# Designing an antibody Fv against UPF0102 protein DMG59_12490

Target, UPF0102 protein DMG59_12490 from Acidobacteriota: MIGTIADWLRHARRRRTWSADLATGRRGEDLAHRFLRRRGFTIVARNYRLAAGDAEADLIAWDGEDLVFVEVKTRQSSEYGPPERAISDEKRAHLLRVAREYTRKTGTPWERIRFDIVSVVLTQPPELKLIRNALRLKSSYGR

Starting Fv, numbered sequentially along each chain: VH: QVQLVQSGAEVKKPGASVKVSCKAFGYMFTPVSKHWVRQAPGQGLEWVGWILPVFNKKNYAQKFQGRVTMTRDTSISTAYMELSRLRSDDTAVYYCARSETGYGKLTIWGQGTMVTVSS VL: DIQMTQSPSSVSASVGDRVTIACRASESTDEWVNWYQQRPGKAPQLLIYATSTLQSGVPSRFSGSGSGTDFTLTINSLQPEDFATYYCQQKYKGRYTFGGGTKLEIK

All structures and outcomes here are computed; no binder was made or assayed.

## Step 1

What does VL p.Trp32Pro do in CDR-L1?

Prediction: The modelled interface improves greatly, making this the working design. Proline still rests against target Arg132 but loses tryptophan's hydrogen bond to its backbone. Elsewhere, VH Phe55 gains contact with target Thr108, and VH Thr101 with target Asp66 and Glu111, so the smaller ring may let the Fv settle differently.

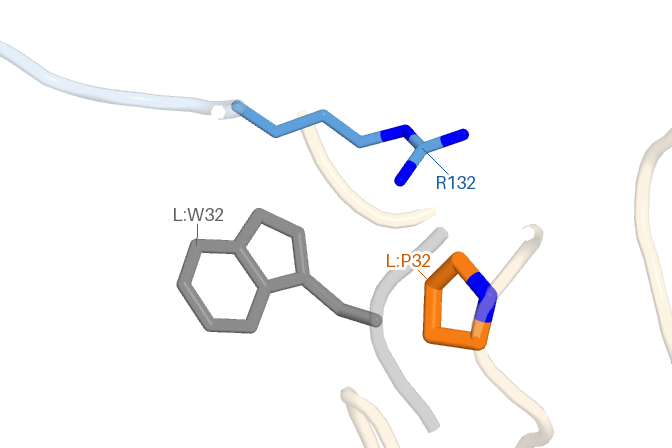
VL p.Trp32Pro beside target Arg132, with the old side chain gray, the new orange and the target blue. Here and below, any dashes link polar atoms that lie close in one sampled model; a bond that most other predictions lack is treated as absent in the text.

## Step 2

How does VH p.Trp50Asn fare in CDR-H2?

Prediction: It is predicted to bind far worse, so tryptophan stays. Asparagine trades packing against target loop residues Gly64 and Glu65 for a hydrogen bond to Glu65, while VH Ser33 and His35 lose theirs. The broad ring probably supports that polar network.

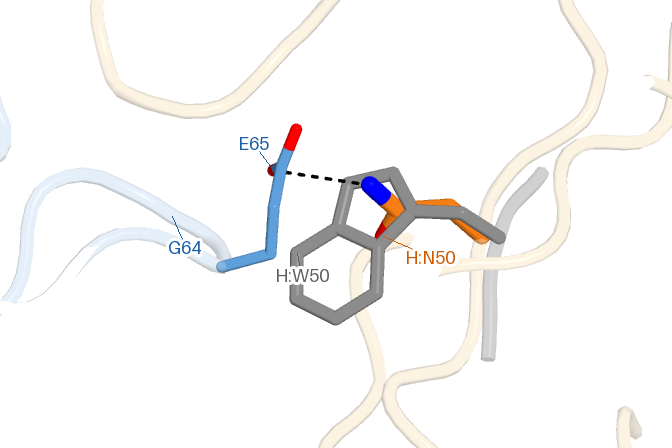
VH p.Trp50Asn with target Gly64 and Glu65.

## Step 3

What follows from VH p.Lys57Ser/p.Ser99Glu, in CDR-H2 and CDR-H3?

Prediction: Predicted affinity is much lower, and both are dropped. VH Lys57 only grazes target Trp62 and Gly64, as VH Ser99 does target Glu65 and Arg112. The variant cannot be placed reliably, so repulsion between the new glutamate and Glu65 remains conjecture.

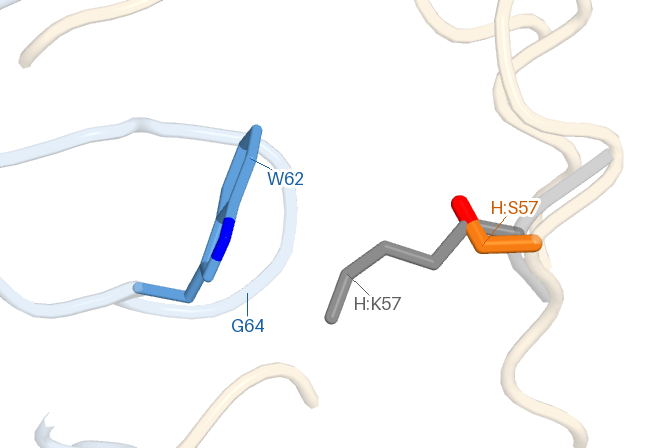
VH p.Lys57Ser, laid onto the earlier pose, near target Trp62 and Gly64.

## Step 4

What does VH p.Met28Thr do in CDR-H1?

Prediction: It is predicted to be tolerated, without gain, and is not kept. Methionine merely brushes target Glu111 and threonine makes no lasting contact, suggesting a peripheral position.

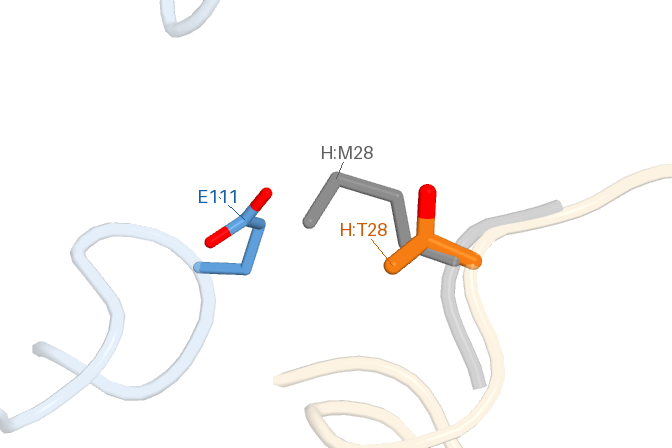
VH p.Met28Thr near target Glu111.

## Step 5

How does VH p.Pro31Ile/p.Lys57His fare in CDR-H1 and CDR-H2?

Prediction: The pair is expected to reduce affinity and is discarded. Isoleucine preserves proline's packing against target Pro109 and Glu111 but loses the backbone hydrogen bond to target Arg112. Histidine lacks even lysine's faint contacts. Either mutation could be responsible.

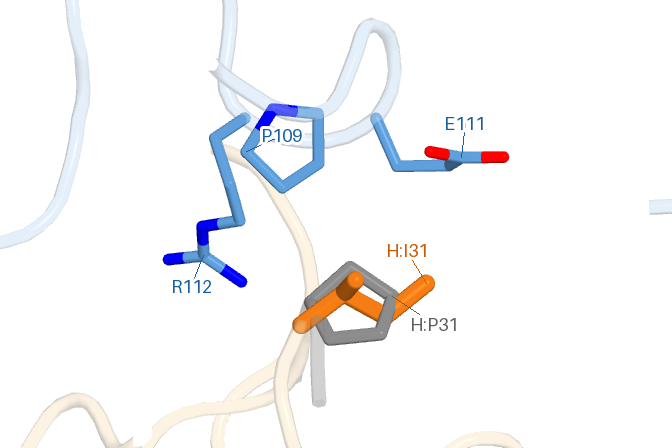
VH p.Pro31Ile with target Pro109, Glu111 and Arg112.

## Step 6

What happens with VH p.Val32Phe in CDR-H1?

Prediction: Predicted affinity is higher, and the mutation joins the working design. Valine scarcely reaches target Arg112, whereas phenylalanine lies against the neighbouring helix residue Glu111. Its greater reach probably fills a gap.

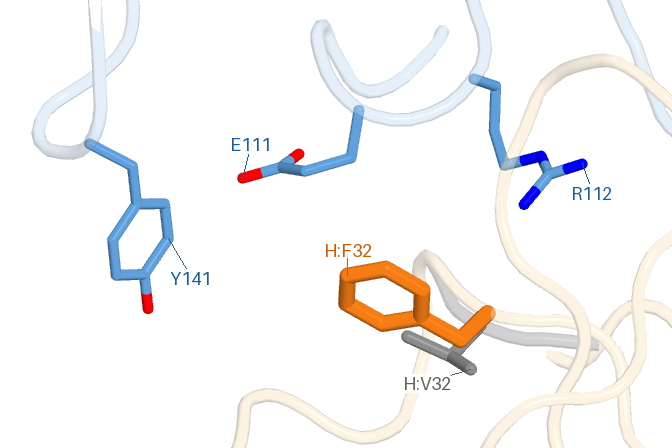
VH p.Val32Phe with target Glu111, Arg112 and Tyr141.

## Step 7

What does VH p.Lys57Arg do?

Prediction: Predicted binding holds level, so lysine stays. Both long, positive side chains can hydrogen-bond to the backbone of target Gly64. Arginine also leans on target Trp62, without evident benefit.

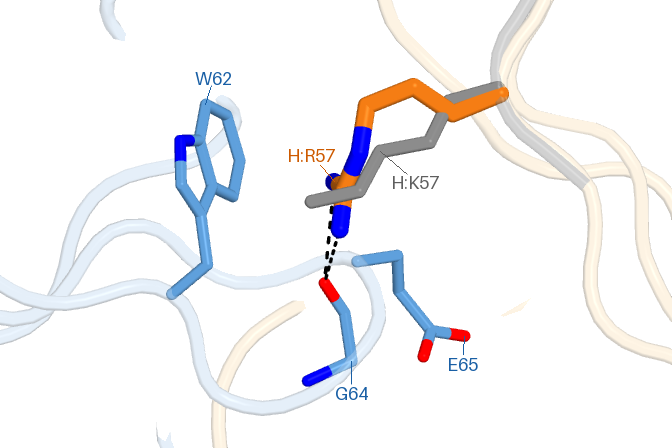
VH p.Lys57Arg with target Trp62, Gly64 and Glu65.

## Step 8

What follows from VH p.Phe55Tyr/VL p.Asp30Leu, in CDR-H2 and CDR-L1?

Prediction: The modelled interface deteriorates sharply, and neither is kept. Tyrosine retains packing against target Trp62 and Thr108 and adds hydrogen bonds to target Gly107 and Thr108. Leucine meets target Phe35 but gives up aspartate's salt bridge to target Arg39. Losing that charge pair is a plausible cause, although tyrosine may contribute.

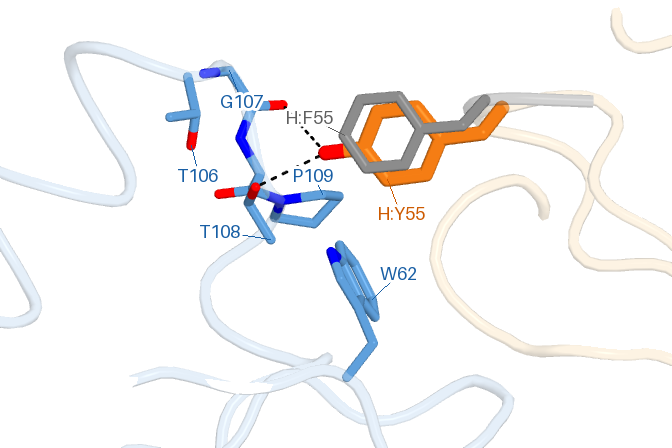
VH p.Phe55Tyr with target Trp62, Gly107, Thr108 and Pro109.

## Step 9

How does VH p.Ser33Asn/VL p.Pro32Trp fare in CDR-H1 and CDR-L1?

Prediction: The pair is predicted to be very damaging and is dropped. Beforehand, the serine hydrogen-bonds to target Glu65 and the proline touches target Arg132; afterwards, no dependable binding geometry emerges. Reversing step 1 probably hurts, leaving asparagine's own effect unknown.

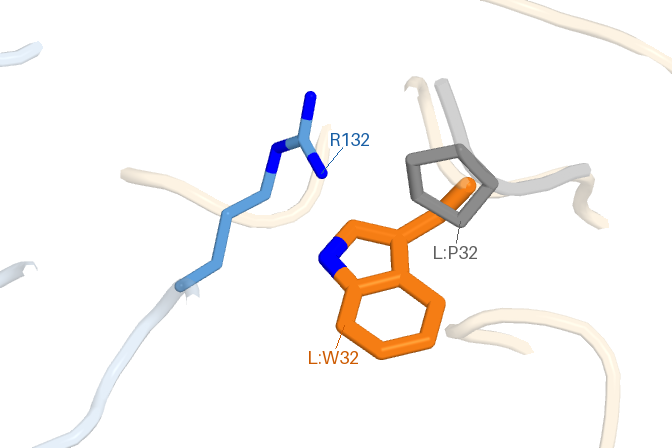
VL p.Pro32Trp, laid onto the earlier pose, beside target Arg132.

## Step 10

What happens with VL p.Lys93Ile in CDR-L3?

Prediction: The variant is predicted to bind worse, so lysine remains. Lysine lies along target Arg39 and Gly40, where a helix meets a loop, while isoleucine touches only Gly40. A long, flexible chain seems to follow this surface better than a branched one.

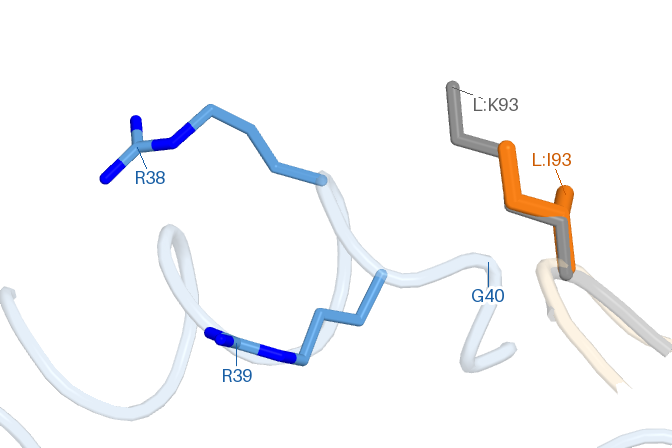
VL p.Lys93Ile with target Arg38, Arg39 and Gly40.

## Step 11

What does VH p.Pro31Arg do?

Prediction: Expected affinity is about the same, and proline stays. Arginine keeps the packing against target Pro109 and Glu111 and forms a salt bridge with the latter, but the backbone hydrogen bond to target Arg112 disappears. Gain and loss may cancel.

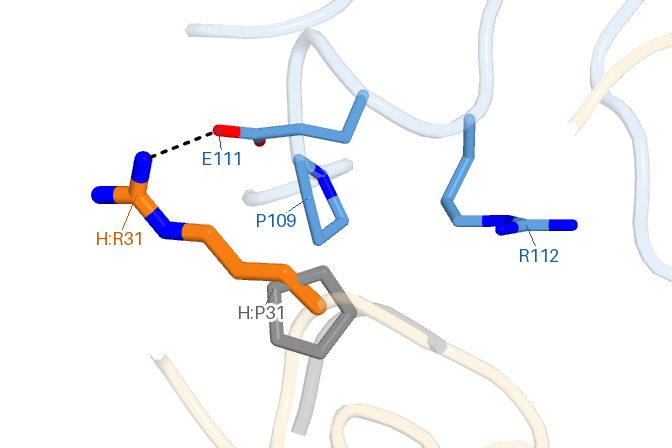
VH p.Pro31Arg with target Pro109, Glu111 and Arg112.

## Step 12

How does VH p.Phe32Met fare?

Prediction: The swap is predicted to be neutral and is not adopted. Both side chains rest against target Glu111, suggesting that nonpolar reach matters more here than an aromatic ring.

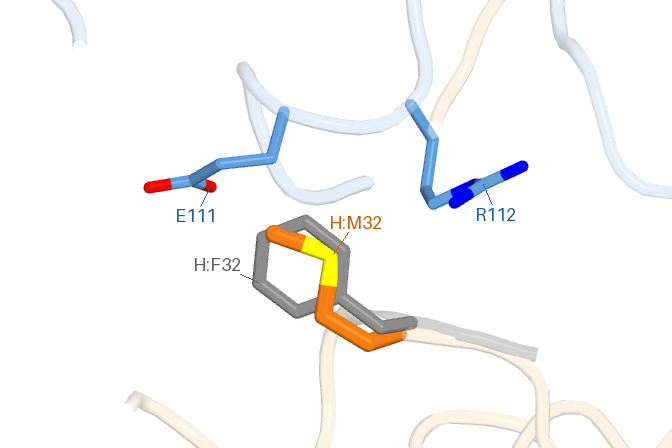
VH p.Phe32Met with target Glu111 and Arg112.

## Step 13

What follows from VH p.Pro31Asn/p.Thr101Pro, in CDR-H1 and CDR-H3?

Prediction: Modelled binding hardly changes, and neither is retained. Asparagine hydrogen-bonds to target Glu111, replacing the backbone bond to target Arg112. At VH 101, proline touches only Glu111, giving up threonine's hydrogen bonds and its packing against target Asp66, Arg112 and Ile113. The mutations may offset each other.

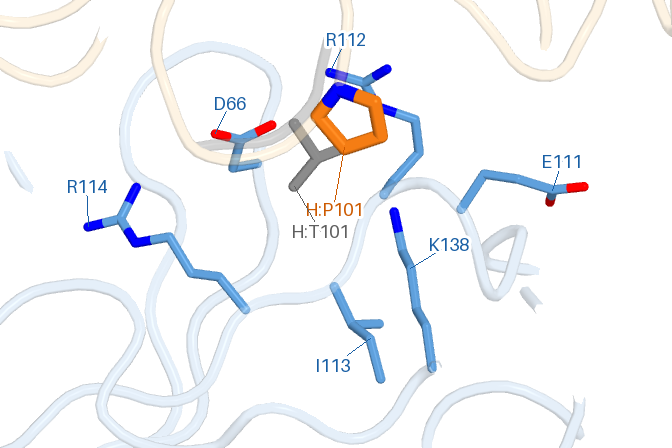
VH p.Thr101Pro with target Asp66, Glu111, Arg112 and Ile113.

## Step 14

What happens with VL p.Glu31Asp in CDR-L1?

Prediction: Predicted affinity is essentially unchanged, so glutamate stays. The shorter acid keeps the salt bridges to target Arg39 and Arg132, so charge appears to matter more than length.

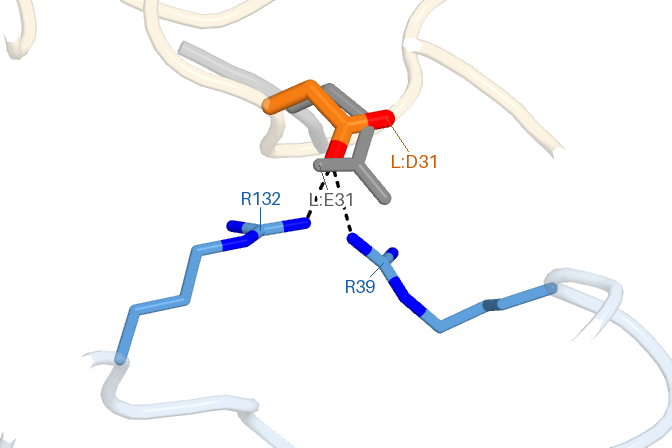
VL p.Glu31Asp with target Arg39 and Arg132.

## Step 15

How does VH p.Pro31Asn/p.Thr101Val fare?

Prediction: The pair is expected to enhance affinity, and both enter the working design. Asparagine again hydrogen-bonds to target Glu111. Valine, shaped like threonine, loses the hydrogen bonds to target Glu111 and Arg112 yet keeps the packing against Asp66, Arg112 and Ile113. VH Leu52 also gains contact with target Trp62. Only VH 101 differs from step 13, so valine outperforms proline, probably through packing. The gain over the previous working design cannot be assigned to either mutation alone.

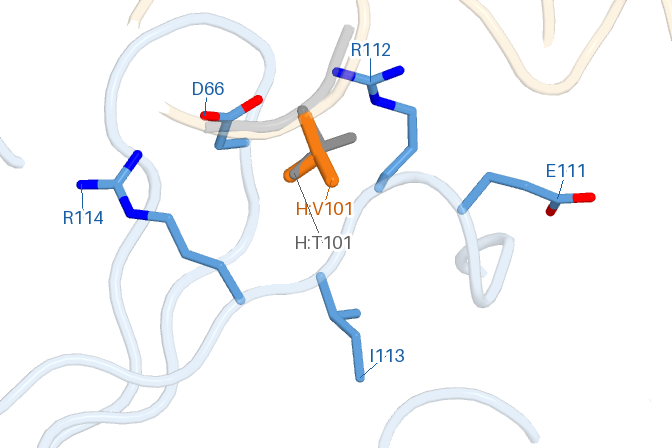
VH p.Thr101Val with target Asp66, Glu111, Arg112 and Ile113.

## What the predictions favor

The best design, predicted to bind far better than the start, combines VH p.Pro31Asn/p.Val32Phe/p.Thr101Val with VL p.Trp32Pro: VH: QVQLVQSGAEVKKPGASVKVSCKAFGYMFTNFSKHWVRQAPGQGLEWVGWILPVFNKKNYAQKFQGRVTMTRDTSISTAYMELSRLRSDDTAVYYCARSEVGYGKLTIWGQGTMVTVSS VL: DIQMTQSPSSVSASVGDRVTIACRASESTDEPVNWYQQRPGKAPQLLIYATSTLQSGVPSRFSGSGSGTDFTLTINSLQPEDFATYYCQQKYKGRYTFGGGTKLEIK

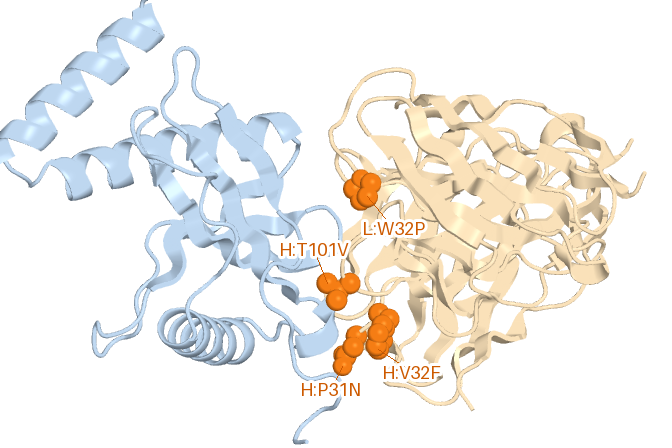
The final complex, with the target pale blue, the binder pale orange and the changed side chains as orange spheres.

In VH, the predictions favor bulky Trp50 against target Glu65, which takes hydrogen bonds from VH Ser33, VH His35 and VL Tyr96. They also favor a large nonpolar residue at VH 32 against target Glu111, and compact valine at VH 101 paired with asparagine at VH 31.

In VL, they favor proline at 32, a long side chain at 93, and acids at 30 and 31 facing the target's Arg39 and Arg132 patch. VL Lys91 pairs with target Asp63, Glu65 and Asp66, although no step varies it.

They argue against tryptophan at VL 32, asparagine at VH 50 and isoleucine at VL 93. Removing the charge at VL 30, enlarging VH Ser33 or placing an acid at VH 99 also looks risky, though that evidence comes only from paired mutations.